A site built mostly from loops, with charged, polar and greasy side chains close together, poses an awkward chemical problem: a binder must cover nonpolar surface without stranding polar groups that were content in water. The target here was a bacterial ParB/Sulfiredoxin domain-containing protein, possibly a single domain of it, and the binder was a nanobody.

Target sequence: MKPPLRRIHSDQTLEAGSNGVALEYWRKQPTDDIVNSLQPGQPEPLTVTSDGRILNGNTRIKVLEERGFDVNSLPREVLP

Starting nanobody: EVQLVESGGGLVQAGGSLRLSCVASGIDVDTSLLAWYRQPPGNERDWVATIYDRYLDYADSVKGRFTVSRDNAKNTLYLQMNSLEPEDTATYYCWDIDDDIWGQGTLVTVSS

Co-folded model of the target and the binder:
Amino acid sequence: MKPPLRRIHSDQTLEAGSNGVALEYWRKQPTDDIVNSLQPGQPEPLTVTSDGRILNGNTRIKVLEERGFDVNSLPREVLP
Amino acid sequence: EVQLVESGGGLVQAGGSLRLSCVASGIDVDTSLLAWYRQPPGNERDWVATIYDRYLDYADSVKGRFTVSRDNAKNTLYLQMNSLEPEDTATYYCWDIDDDIWGQGTLVTVSS
């Protein structure tokens, strides 16, 4: 089993400043579009450390979690 | 004990450049998950950049202008800031994400 995903940016961080702009954009996107954007091979795939810390995808994962999506099932690009 | 000390802030004209330093102790900058944040006057902290091993990520507002680097011999993280704008005025912090340790910050003022 892969380790659970862990966001490295808090809710406060993601809701503020330029992150907040990105958060509002993704909150308006259909779940399928968010999931597709995170796939391996996409320009900005879900990128994690081996212990599950999210390097790329924190905002999109936050939105999916808000919607009750099982984010731990998503494919990951794992840095060595 | 993990400690981070930022330096290099100051007054700079718009269009100018500045390099910030974050000297670390208690961790190795080459293997740690570190970030730069900034806090504009009267506002909340805003993410600038993250570094982990060879992975670098930047906020859209600074891409192409700011560059993060490390000097492992000095255990120091750098933020090179080019093409500075008045909107870059802030106190800049480095953050050790896993230990939740922040530096005391260094003030950058960009005048027009």
């Amino acid at each position: 089993m892969k380790p659970p995903l862990r966001r490295i940016h808090s809710d406060q961080t993601l809701e503020a400043g330029s992150n907040g702009v990105a958060l509002e954009y993704w909150r308006k996107q259909p779940t399928d579009d968010i999931v597709n954007s995170l796939q391996p091979g996409q320009p900005e795939p879900l990128t994690v450390t081996s212990d599950g810390r999210i390097l790329n995808g924190n905002t999109r994962i936050k939105v999916l979690e808000e919607r009750g999506f099982d984010v731990n099932s998503l494919p990951r690009e794992v840095l060595p | 004990e993990v400690q981070l000390v930022e330096s290099g802030g100051g007054l700079v004209q718009a269009g100018g450049s500045l390099r910030l330093s974050c000297v670390a102790s208690g961790i190795d900058v080459d293997t740690s998950l570190l970030a730069w944040y900034r806090q504009p006057p009267g506002n909340e902290r805003d993410w600038v950049a993250t570094i982990y091993d060879r992975y670098l990520d930047y906020a859209d507002s600074v891409k192409g202008r700011f560059t993060v680097s490390r000097d492992n011999a000095k255990n120091t993280l750098y933020l090179q800031m080019n093409s500075l704008e008045p909107e870059d005025t802030a106190t800049y912090y480095c953050w050790d994400i896993d230990d939740d340790i922040w530096g005391q910050g260094t003030l950058v003022t960009v005048s027009s």

Nothing was measured in a laboratory; every structure and every outcome was computed. Residues are numbered sequentially along each chain, not by an antibody scheme, and belong to the nanobody unless assigned to the target. The starting sequence, which could not be placed on the target with confidence, served as the initial working design.

Leu33Phe + Tyr55Ser + Asp98Ile ranked lower than the start. These substitutions touched CDR1, CDR2 and CDR3 respectively, but neither molecule had a reliable pose, so no contact could explain the difference.

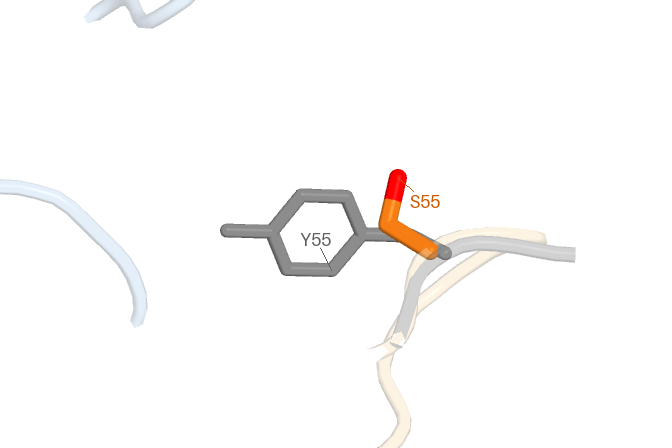
Tyr55Ser, with the old binder laid onto the new pose and no target residue near enough to draw; close-ups show old side chains in gray, new ones in orange and target residues in blue. Throughout, dashed lines are the polar contacts of just the one model drawn; only those that persist from model to model count as bonds in the text.

Asp53Tyr + Asp57Gln + Asp98Glu was predicted to strengthen binding and became the working design. A defined pose emerged. In CDR2, Tyr53 lay against target Pro80 and Gln57 hydrogen-bonded to target Asn56. Glu98 formed a salt bridge with target Arg53, although it also sat near the like charge of target Asp51. Any of the three might have driven the gain.

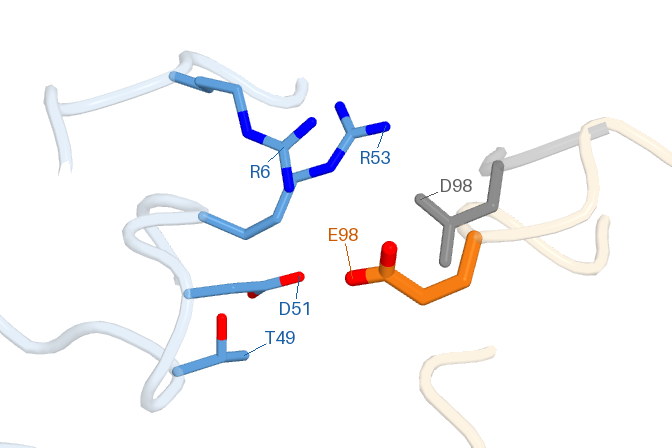
Asp98Glu beside target Arg6, Thr49, Asp51 and Arg53.

Ile97Asp, in CDR3, was predicted to bind far better and was carried forward. Isoleucine had only packed against target Ile8; aspartate kept that contact and added salt bridges to target Arg6 and Arg53. A carboxylate between two positive side chains was the likely source of the improvement. Elsewhere, Leu33 gained contact with target Ile8 and Leu55, Glu98 was no longer close to target Asp51, and Tyr52 lost touch with target Leu79.

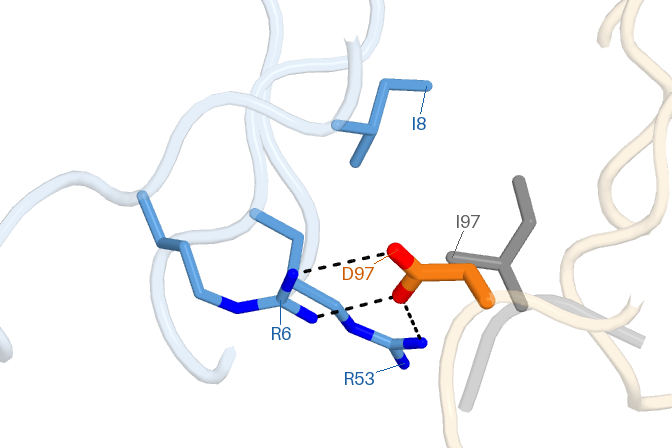
Ile97Asp with target Arg6, Ile8 and Arg53.

Leu33Tyr + Tyr53Trp + Tyr55Arg ranked far lower, with no dependable pose. Leu33 had nestled against target Ile8, Arg53 and Leu55, and Tyr53 against target Pro80. Tyr55 had covered target Leu55 and Leu79 while hydrogen-bonding to the backbone of the former. Larger rings may have fitted poorly, or a charge may have been unwelcome beside the leucines.

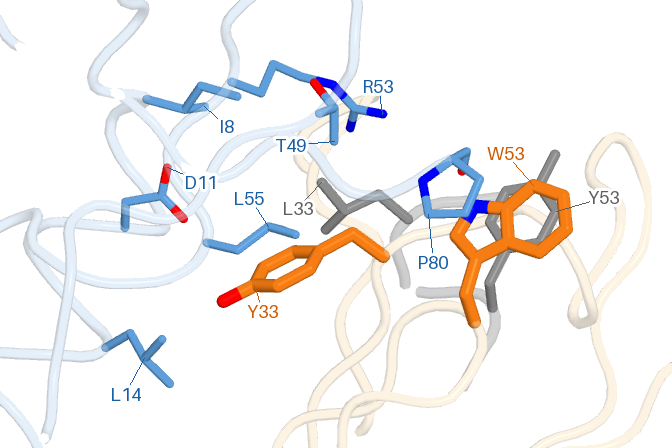
Leu33Tyr and Tyr53Trp among target Ile8, Thr49, Arg53, Leu55 and Pro80.

Tyr53Ala alone made the nanobody far less likely to bind, by the model. Alanine made no steady contact, and neighboring Tyr52 also lost target Pro80. Aromatic faces stack well on proline rings, and this one apparently helped hold its neighbor in place too.

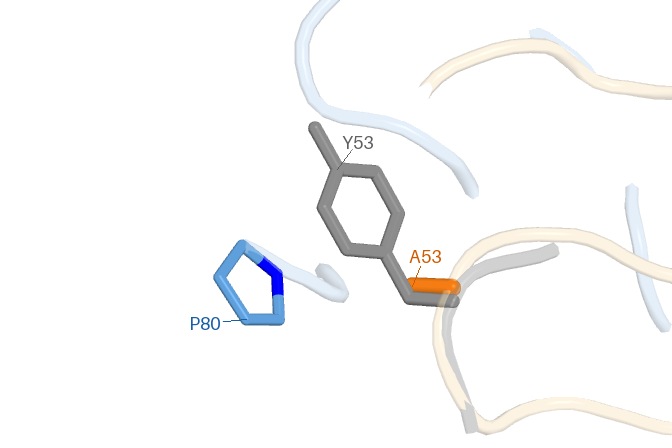
Tyr53Ala next to target Pro80.

Thr50Asn + Tyr55Gln + Asp97Gln was far inferior by the score. In CDR2, Asn50 hydrogen-bonded to target His9, which threonine had only grazed, but Gln55 kept just the contact with target Leu79. Gln97 still touched target Ile8, yet offered a neutral hydrogen bond to target Arg53 in place of the salt bridges. Asp46 gained hydrogen bonds to target Ser18 and Asn19, while Gln57 lost its own. The new polar contacts seemingly could not repay the lost charge pairing and packing.

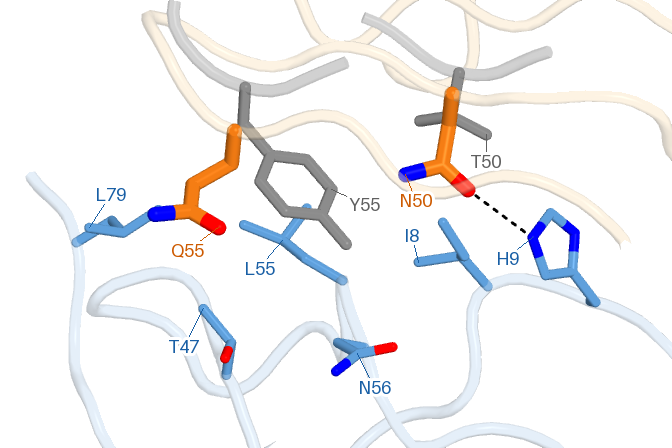
Tyr55Gln and Thr50Asn near target Ile8, His9, Leu55 and Leu79.

Leu33Trp + Tyr52Met + Tyr53Gln was predicted to weaken binding greatly, and the pose became uncertain. Tyr52, in CDR2, had rested on target Thr49, Leu55 and Pro80. Both rings around that proline were now gone and position 33 was much bulkier, so several causes were plausible.

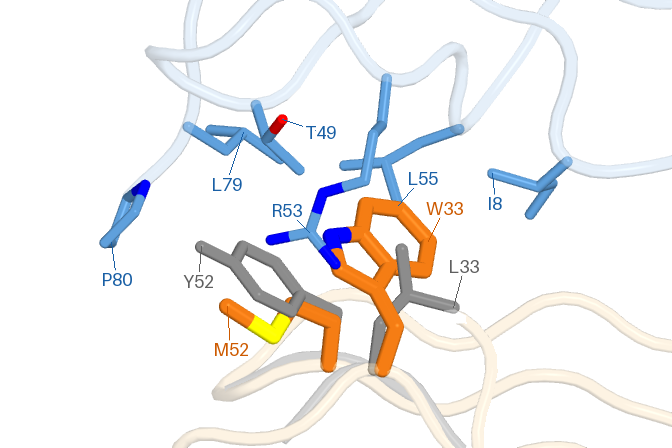
Leu33Trp and Tyr52Met laid onto the earlier pose, near target Ile8, Thr49, Leu55 and Pro80.

With Tyr52Val + Tyr55His + Asp97Ser, the design ranked far lower and could not be placed reliably. Valine and histidine offered less nonpolar surface to the target's leucines, and serine had no charge for its arginines.

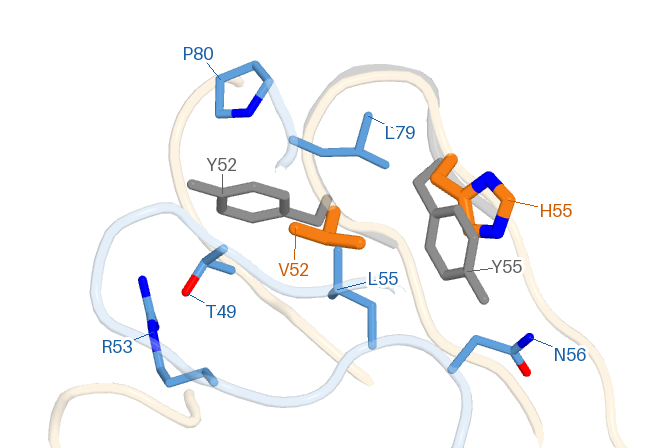
Tyr52Val and Tyr55His laid onto the earlier pose, near target Thr49, Leu55, Leu79 and Pro80.

Tyr52Phe + Tyr55Phe + Glu98Gly left predicted binding essentially unchanged and was not adopted. Phe52 kept the tyrosine's partners and added target Leu79. Phe55 lost the backbone hydrogen bond but still covered both target leucines and touched target Asn56. Glu98 had by then only brushed target Arg53, as glycine did. The rings thus appeared to matter more than their hydroxyls.

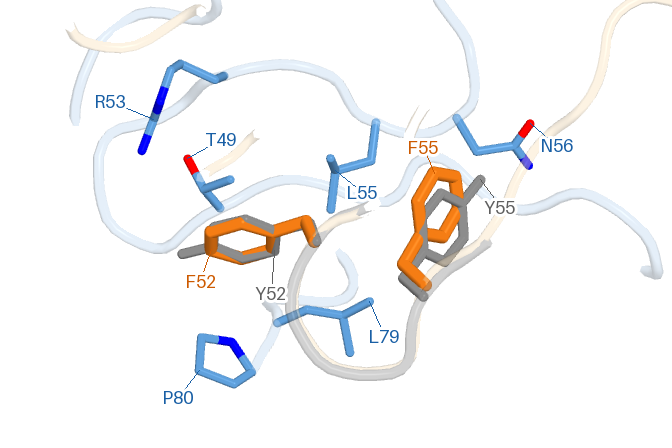
Tyr52Phe and Tyr55Phe with target Thr49, Leu55, Asn56, Leu79 and Pro80.

Leu33Arg + Tyr52Gln + Tyr55Asp was predicted to bind far worse and gave no trustworthy pose. All three positions had packed on target Leu55, where charged or polar groups would probably have shed water for little return. Arg33 may also have been repelled by target Arg53.

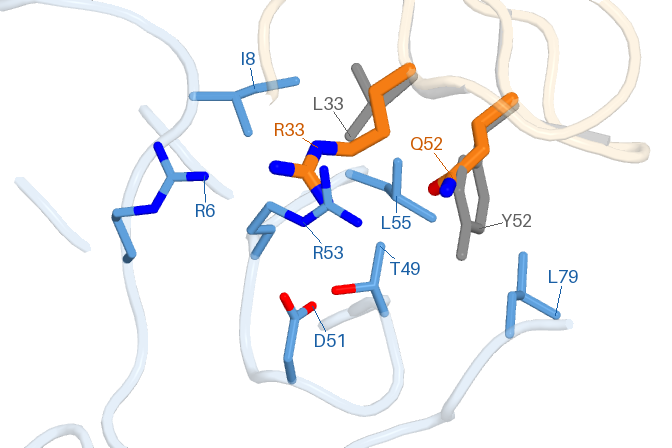
Leu33Arg and Tyr52Gln laid onto the earlier pose, near target Ile8, Arg53, Leu55 and Leu79.

Tyr52Lys by itself ranked far lower, again leaving the pose unresolved. A flexible, positively charged chain was presumably a poor replacement for a flat ring against target Thr49, Leu55 and Pro80.

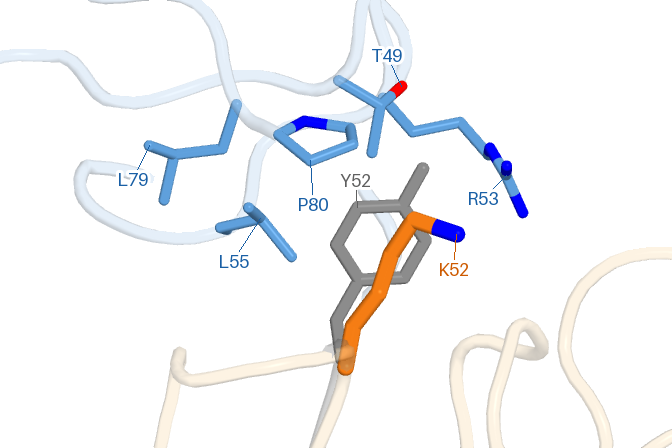
Tyr52Lys laid onto the earlier pose, near target Thr49, Arg53, Leu55 and Pro80.

Leu33Ile + Glu98Asp + Asp99Asn was superior by the score and became the working design. Ile33 kept leucine's partners and added target Thr49. Asp98, restoring the starting residue, formed a salt bridge with target Arg53, whereas position 99 made no steady contact before or after. In the framework, Tyr37 gained a hydrogen bond to target Thr13 and Glu44 left target Gln12. Better packing and charge pairing were both plausible contributors, though neither was isolated.

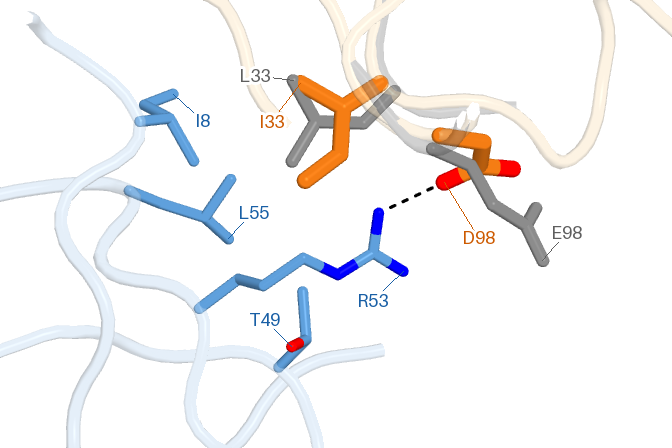
Leu33Ile and Glu98Asp with target Ile8, Thr49, Arg53 and Leu55.

Gln57Asn was less likely to bind, by the model. One methylene shorter, the amide apparently could no longer hydrogen-bond to target Asn56 and merely skimmed it and target Leu55. Tyr37 also switched its hydrogen bond from target Thr13 to His9.

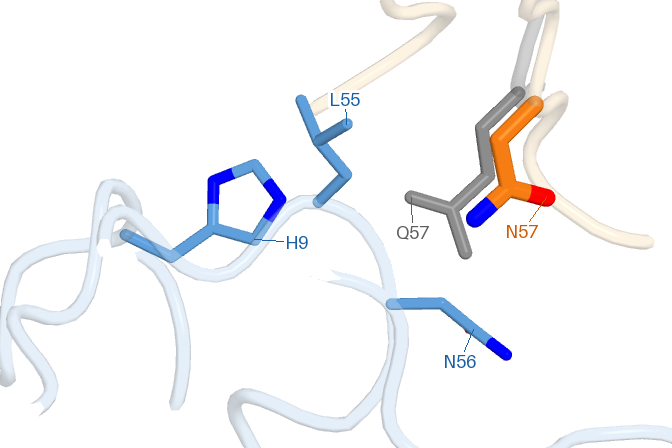
Gln57Asn near target His9, Leu55 and Asn56.

Ile33Gln + Gln57Leu + Asp97Gln was predicted to weaken binding sharply, and no pose was credible. It put an amide against target Ile8 and Leu55, removed the one that had paired with target Asn56, and neutralized the partner of the target's arginines. Each was a possible liability.

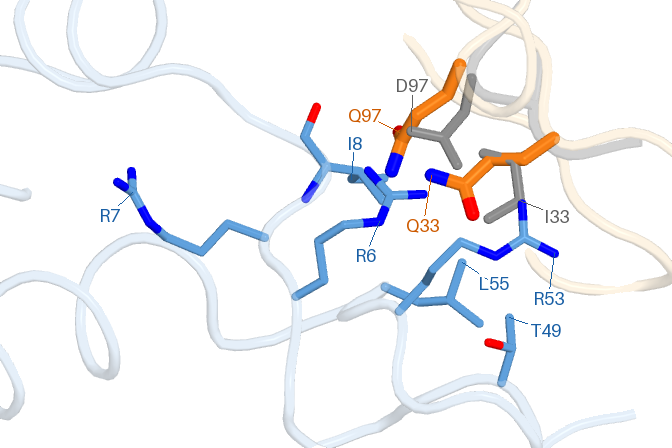
Ile33Gln and Asp97Gln laid onto the earlier pose, near target Arg6, Ile8, Arg53 and Leu55.

Tyr55Gly + Gln57Ile + Asp98Gln ranked far lower, without a settled pose. Glycine had no ring for the target's leucines, isoleucine no polar group for target Asn56, and glutamine no charge for target Arg53.

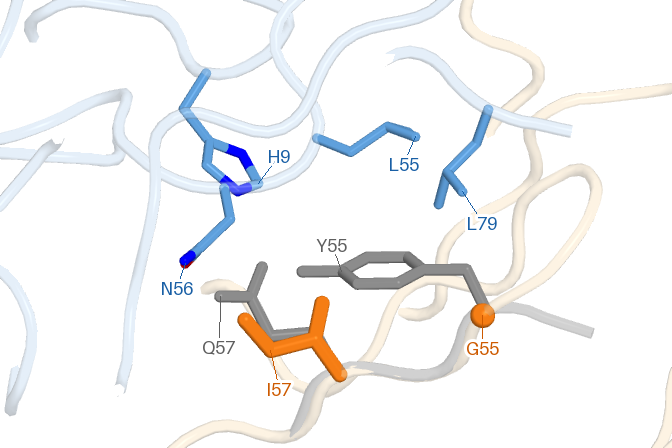
Gln57Ile and Tyr55Gly laid onto the earlier pose, near target His9, Leu55, Asn56 and Leu79.

Thr50Ile + Tyr52Leu + Asp98Gln was predicted to bind far worse, its placement likewise uncertain. Leucine may have failed to span target Thr49, Leu55, Leu79 and Pro80 as the ring had, but added bulk near target Ile8 and His9, or the lost salt bridge, could also have been responsible.

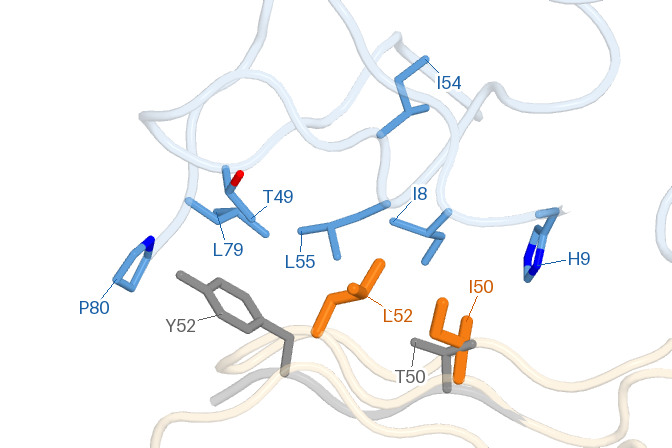
Tyr52Leu and Thr50Ile laid onto the earlier pose, near target Ile8, His9, Thr49, Leu55 and Pro80.

The best design overall carried Leu33Ile + Asp53Tyr + Asp57Gln + Ile97Asp + Asp99Asn. It ranked far higher than the start and had a confidently predicted interface.

Final nanobody: EVQLVESGGGLVQAGGSLRLSCVASGIDVDTSILAWYRQPPGNERDWVATIYYRYLQYADSVKGRFTVSRDNAKNTLYLQMNSLEPEDTATYYCWDDDNDIWGQGTLVTVSS

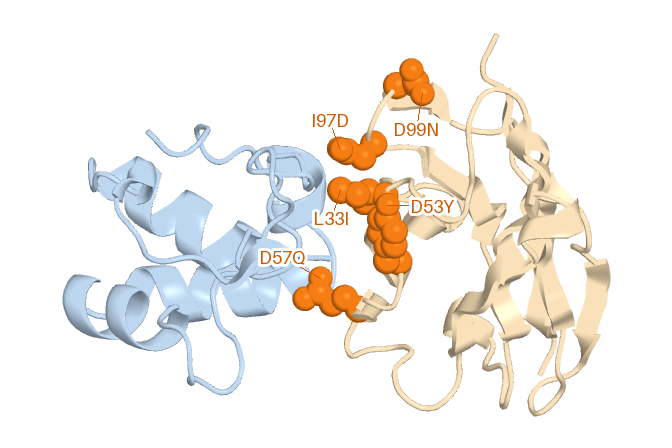
The whole final complex, with the target in pale blue, the binder in pale orange and side chains that differ from the start as orange spheres.

The predictions favored an acidic CDR3 beside an aromatic CDR2. Asp97, pairing with target Arg6 and Arg53, gave the clearest single gain; Asp98 added a salt bridge, though the evidence for needing it was weaker. Rings at 52, 53 and 55 covered target Leu55, Leu79 and Pro80, with phenylalanine apparently acceptable at 52 and 55. Position 33 favored a medium-sized aliphatic side chain against target Ile8 and Leu55, and position 57 an amide long enough to reach target Asn56. Tyr37, Arg45, Trp47 and Trp95, never varied, met target Thr13, Gln12, His9 and Ile8 respectively. The predictions argued directly against lysine at 52, alanine at 53 and asparagine at 57. From combined substitutions only, they also discouraged bulky or polar residues at 33, loss of the ring at 55 and a neutral residue at 97.